# A two-helix minibinder on an allophanate hydrolase domain

The binder covered a varied surface of its target, an allophanate hydrolase C-terminal domain-containing protein from Actinomycetota. A leucine-rich patch, formed by a helix and nearby strands, lay beside a proline-containing loop, with charged side chains around the rim.

Target sequence: MTRIFFNGQAMVGGPFHASVADALIGPVTTAPGYRFFSIRDVCPGLLPDPSVSTAIEGELYDITLDHLRDVILPGEPAELELGVIKLADGTACLSMLLARGELDRGVHQEITTYGGWRPYLATLGRTA

Starting binder, 64 residues: SNEDDFDGLSPEEQAAVIARLRKEARKYKEEARRYTAKASSREDYERIFAAQREKFIKEAKARQ

The predicted pose of the binder on its target:
Amino acid sequence: MTRIFFNGQAMVGGPFHASVADALIGPVTTAPGYRFFSIRDVCPGLLPDPSVSTAIEGELYDITLDHLRDVILPGEPAELELGVIKLADGTACLSMLLARGELDRGVHQEITTYGGWRPYLATLGRTA
Amino acid sequence: SNEDDFDGLSPEEQAAVIARLRKEARKYKEEARRYTAKASSREDYERIFAAQREKFIKEAKARQ
Repeated sequence: MTRIFFNGQAMVGGPFHASVADALIGPVTTAPGYRFFSIRDVCPGLLPDPSVSTAIEGELYDITLDHLRDVILPGEPAELELGVIKLADGTACLSMLLARGELDRGVHQEITTYGGWRPYLATLGRTA
Repeated sequence: SNEDDFDGLSPEEQAAVIARLRKEARKYKEEARRYTAKASSREDYERIFAAQREKFIKEAKARQ
């Protein structure tokens, strides 16, 4: 088993949630030091940045490494890559992160100020 | 299983597992770019991606 942070399509109400629904621990927030981007308004990307004090809301899950390897990672967008983050309680967990080089492309809208995917989607009139 | 071993691993061993998973996932990233290159809208992108997720869920179940 391993703890993983989801902040987009896998969250409760999202289109990918069914694949992880039985593994939900609950809502959590990252430690300070994370930026947040919208990728085509389809899914978000989380980026560690120690120069900022912002934290991003999401959900914590406890999944098997087999499920991560065989279902989660194959289903992730090309713009994201597996990494490690720190949560507000100081503990570490796995998370999908905006892949290296994606920020330099300049095509992803920064949505850090919304504090999470659901608040951002609400500004678009969307629930998922 | 991998489930029982991960939390008991040293930080160095955990980093190696993560690196291996990232490497194994590269083929799926290449497939994702190819499939989404055909997308002409956000909805088209979402439809293509949902179909790929269903495929991988079915394949994982078949291994059970």

All structures and binding effects here were computed, not measured, and may be mistaken. Each mutant was made from and compared with the parent, the best design up to that point.

## Helix 2 and the binder's tail

F49H, in helix 2, gave a better predicted binder and became the parent. Histidine rested against target P77 just as phenylalanine had, so that contact does not explain the gain. Elsewhere, binder I57 and A60 settled against target V71 and D70, while some salt bridges disappeared. The smaller, more polar ring may have let the helix seat differently.

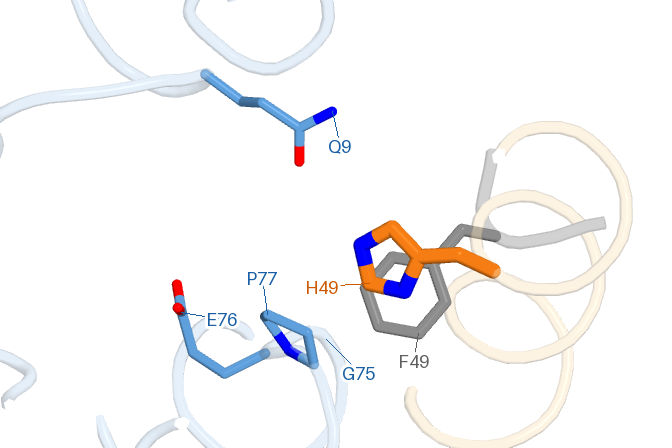
F49H beside target Q9, G75, E76 and P77, with the old side chain gray, the new one orange and target residues blue. These views use one predicted model apiece and draw its polar contacts as dashes; the discussion ignores those that don't recur across predictions.

Q64H, at the binder's C-terminus, left predicted binding about the same and was not kept. Histidine preserved glutamine's hydrogen bond to target R69 and added one to D70, with no evident benefit.

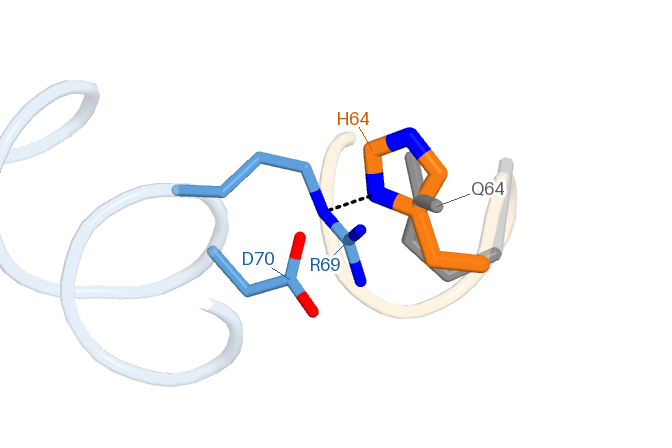
Q64H with target R69 and D70.

## Helix 1 and the chain ends

K29M, in helix 1, scored far below the parent. Lysine had touched target A78, hydrogen-bonded to the L80 backbone and formed a salt bridge with E81. Methionine lay against target L73 instead. The long, nonpolar side chain may have fitted awkwardly, and the lost polar contacts were not necessarily the cause.

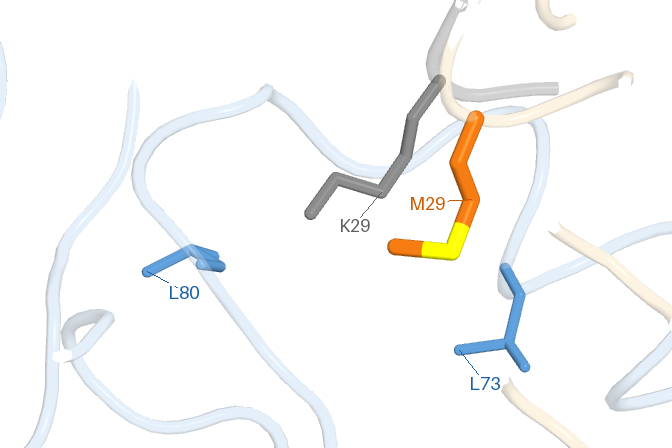
K29M near target L73 and L80, with the old binder laid onto the new pose.

With F6Y+R22L, predicted binding was essentially unchanged, and the parent stayed. In the binder's N-terminal loop, tyrosine kept the contacts with target T2 and L65 and also reached L94. In helix 1, leucine still touched target L82 but gave up arginine's hydrogen bond to that backbone and its salt bridge with E81. The effects may have been small or may have cancelled.

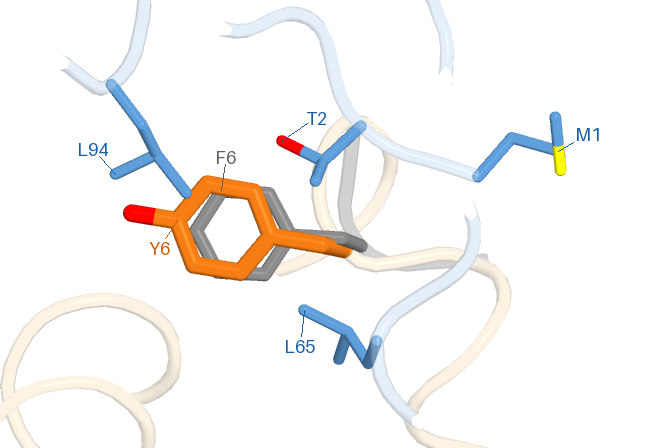
F6Y with target M1, T2, L65 and L94.

L21I made a poorer predicted binder. From helix 1, leucine had nestled among target L68, R69, L73 and L82, whereas isoleucine reached only L73. The two are equally large, but isoleucine branches closer to the backbone, a shape that probably filled this patch less well.

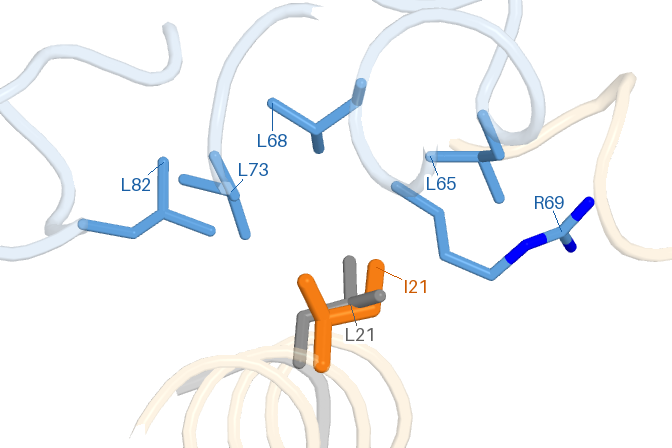
L21I among target L65, L68, R69, L73 and L82.

Predicted binding was much weaker for K29Y+Q64R. Tyrosine stayed against target A78 without lysine's bonds to L80 and E81. At the tail, arginine formed a salt bridge with target D70, but lost the hydrogen bond to R69 and brought a like charge near it. Either aromatic bulk or repulsion could have been responsible.

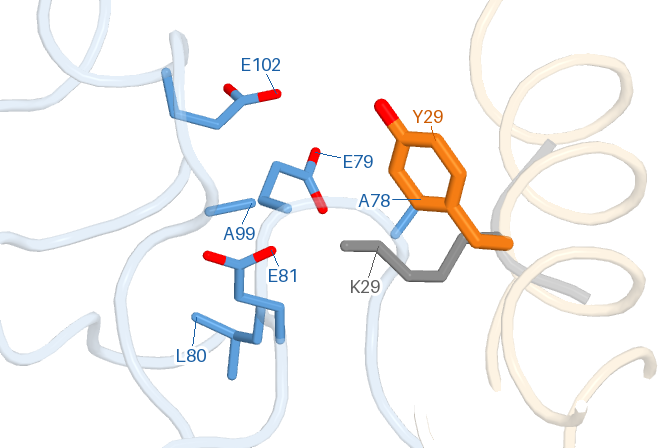
K29Y near target A78, L80, E81 and E102.

## Around the target's proline loop

E46D, in helix 2, scored far below the parent. Aspartate kept glutamate's contact with target V42 and even gained a salt bridge with R40. However, the binder's A39 backbone lost its hydrogen bond to that arginine, and binder K29 and R53 lost bonds to target E81 and Q9. The shorter acid, also a poorer helix former, may have shifted the fit.

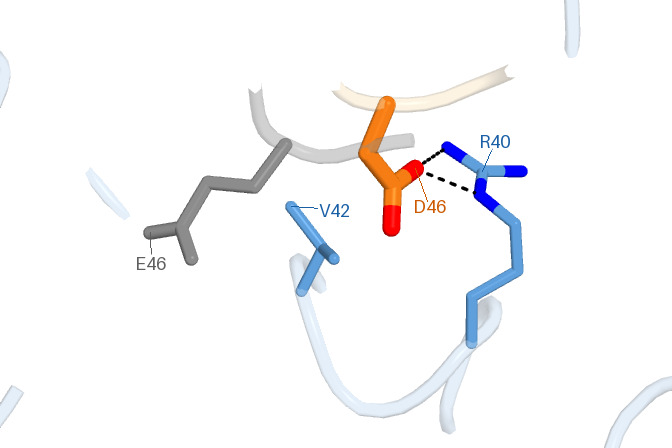
E46D with target R40 and V42.

A32M+F56N scored above the parent and replaced it. In helix 1, alanine had only grazed target A78, while methionine reached across G75 and P77. In helix 2, asparagine kept phenylalanine's contact with target P74 and added a hydrogen bond to its backbone. Binder H49 also gained contact with target F16 and a hydrogen bond to the G75 backbone.

A loop like this offers both nonpolar proline rings and exposed backbone groups, so flexible packing and small polar side chains plausibly suited it. Neither mutation was tested alone, and the credit belongs to the pair.

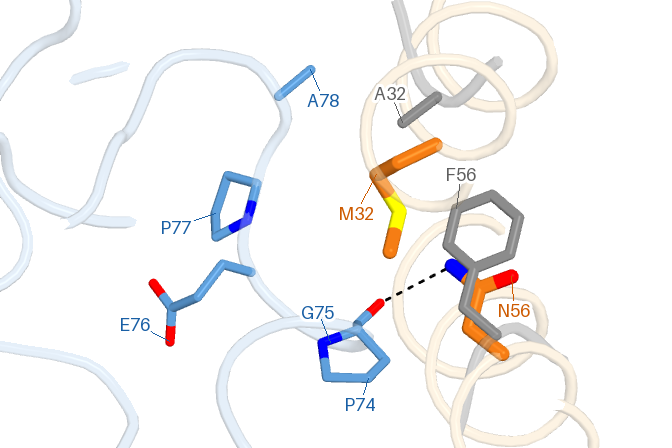
A32M+F56N around target P74, G75, E76, P77 and A78.

H49L+A60N, both in helix 2, weakened predicted binding. Leucine retained target P77 but lost F16 and could not make histidine's hydrogen bond to G75. Asparagine exchanged alanine's packing against target D70 and P74 for a hydrogen bond to the D70 backbone. The result fits a preference for a polar ring at position 49, though either mutation could have contributed.

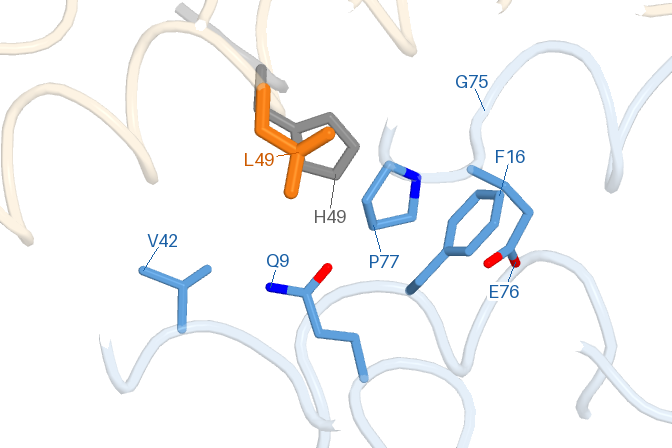
H49L near target F16, G75 and P77.

Y45V, also in helix 2, was a much poorer predicted binder. Valine still touched target R40 and V42, but binder M32 came away from target G75 and P77, and binder A25 from target L73. The large ring may have braced the binder in a way valine could not.

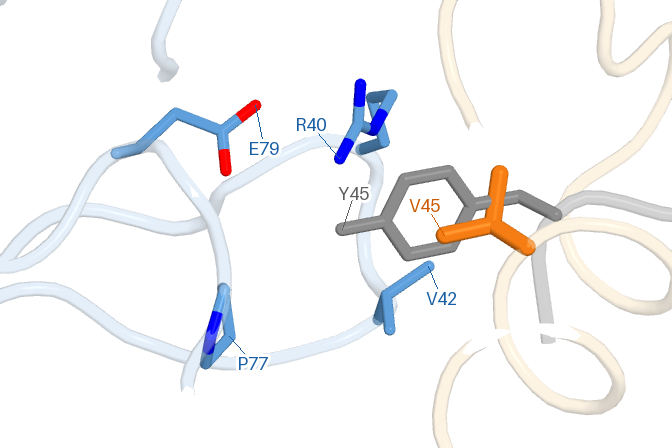
Y45V with target R40, V42, P77 and E79.

A60R scored level with the parent and was not adopted. Arginine kept alanine's contacts and added a salt bridge with target D70, but it also lay against the positively charged R69. Attraction and repulsion may have offset each other.

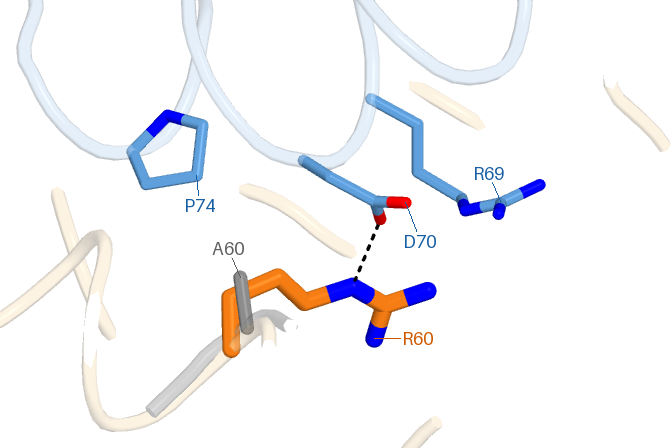
A60R with target R69, D70 and P74.

## The leucine patch and the rim

For L21M+R53Y, predicted binding was far weaker. Methionine kept leucine's neighbors and added target L65. In helix 2, tyrosine stayed against target F16 and G75, reached V71 and I72, and hydrogen-bonded to E76 instead of S19. Meanwhile, binder K29 lost its salt bridge and binder M32 left target P77. The new contacts may have come at the expense of the overall fit.

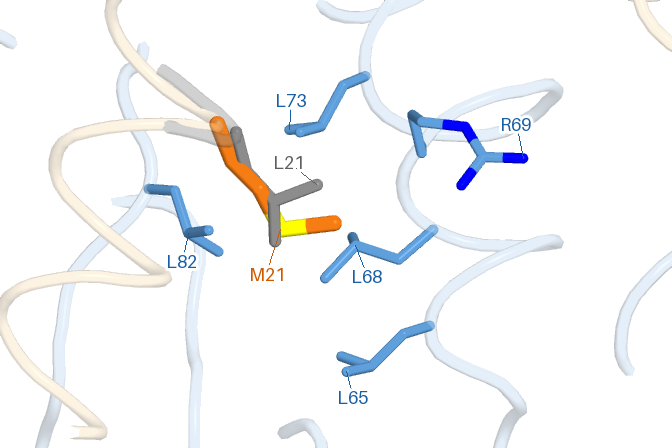
L21M among target L65, L68, R69, L73 and L82.

D5Y+Y28F also fell far below the parent in score. In the N-terminal loop, tyrosine leaned on target M1, which aspartate had only brushed. In helix 1, phenylalanine met target P74 as tyrosine had. Binder R53 lost its hydrogen bond to target S19, but these contacts hardly explain so large a drop.

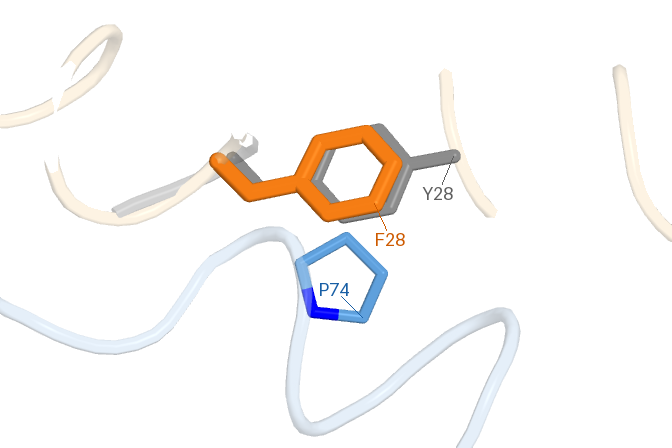
Y28F beside target P74.

A60E+K61E, late in helix 2, produced a much poorer predicted binder. E60 left target D70 and P74 for V71 and a hydrogen bond to H67. E61 made no lasting contact where lysine had skimmed target D70 and V71, and binder M32 lost the proline loop. Added negative charge near target D70 may have displaced the binder.

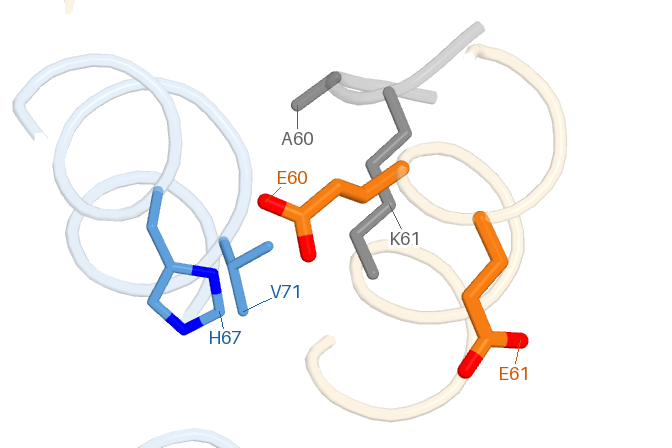
A60E+K61E near target H67 and V71, with the old binder laid onto the new pose.

D4T+I57V made no appreciable difference to predicted binding and was left behind. Binder residue 4 bonded to target M1 backbone to backbone, which threonine could do equally well. In helix 2, valine maintained isoleucine's contact with target V71.

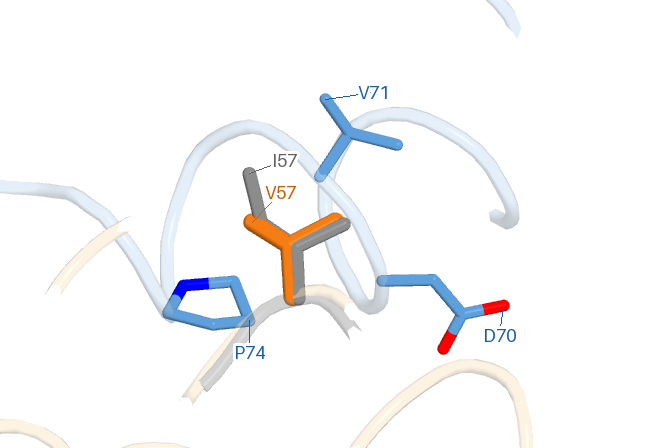
I57V with target D70, V71 and P74.

K29V scored about the same as the parent, which was retained. Valine touched target A78 but lost lysine's hydrogen bonds to the A78 and L80 backbones and its salt bridge with E81. Those bonds were apparently dispensable in this parent, suggesting that methionine's earlier trouble lay more in its fit than in the missing charge.

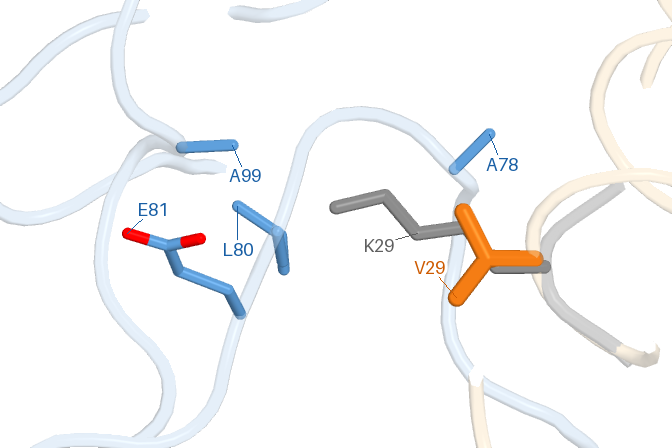
K29V near target A78, L80, E81 and A99.

I18A+E46L weakened predicted binding greatly. In helix 1, isoleucine had covered target L82 and L94, whereas alanine met only G83. Leucine at 46 contacted target F16 instead of V42, and binder L21 lost target L73. Thinner hydrophobic packing is a plausible cause, but position 46 had already proved sensitive on its own.

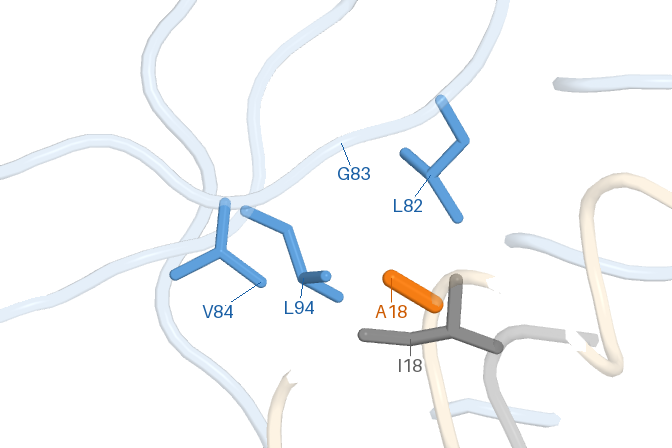
I18A with target L82, G83, V84 and L94.

Y45K scored far below the parent. Lysine scarcely reached target R40 and lost V42, while binder R22 and A25 lost their contacts with target E81 and L73, respectively. Positive charge would suit an arginine neighbor poorly, but neutral valine had also fared badly, making the missing ring the likelier shared cause.

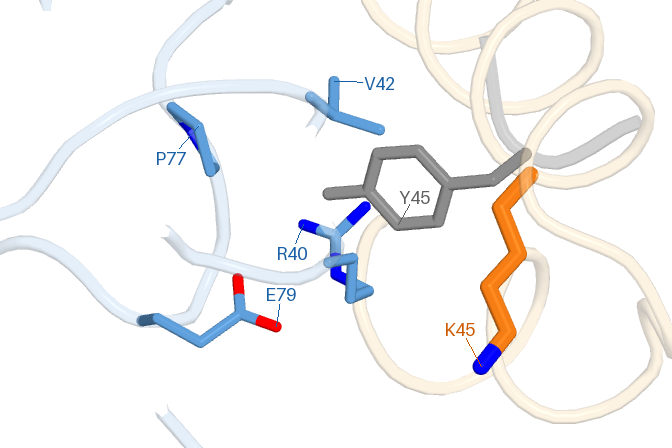
Y45K with target R40, V42, P77 and E79.

## What the target asks of a binder

The best design carried A32M, F49H and F56N. It was a far better predicted binder than the start, and its modelled interface was confident.

Final binder: SNEDDFDGLSPEEQAAVIARLRKEARKYKEEMRRYTAKASSREDYERIHAAQREKNIKEAKARQ

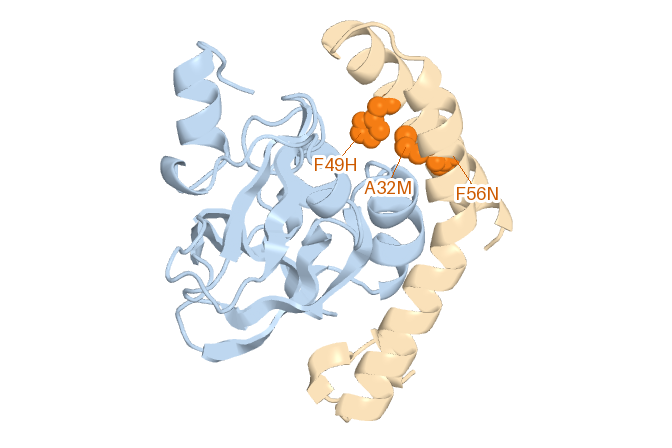
The final complex, with the target pale blue, the binder pale orange and side chains that differ from the start as orange spheres.

The predictions favor hydrophobic cover for the target's leucine patch, with leucine at binder position 21 and probably isoleucine at 18. Around target P74 to P77, they favor histidine at 49 and the pairing of methionine at 32 with asparagine at 56, combining packing with hydrogen bonds to the target's backbone. Near target R40 and V42, they favor tyrosine at 45 and glutamate at 46. Binder Y28 and R53 also seem worth keeping, though each was changed only within a pair.

Binder positions 4, 57, 60 and 64 tolerated some substitutions, and 29 accepted valine as well as lysine. The predictions argue against methionine at 29, isoleucine at 21, aspartate at 46, losing the ring at 45 and placing acids at both 60 and 61. An extra salt bridge at the rim did not by itself strengthen predicted binding.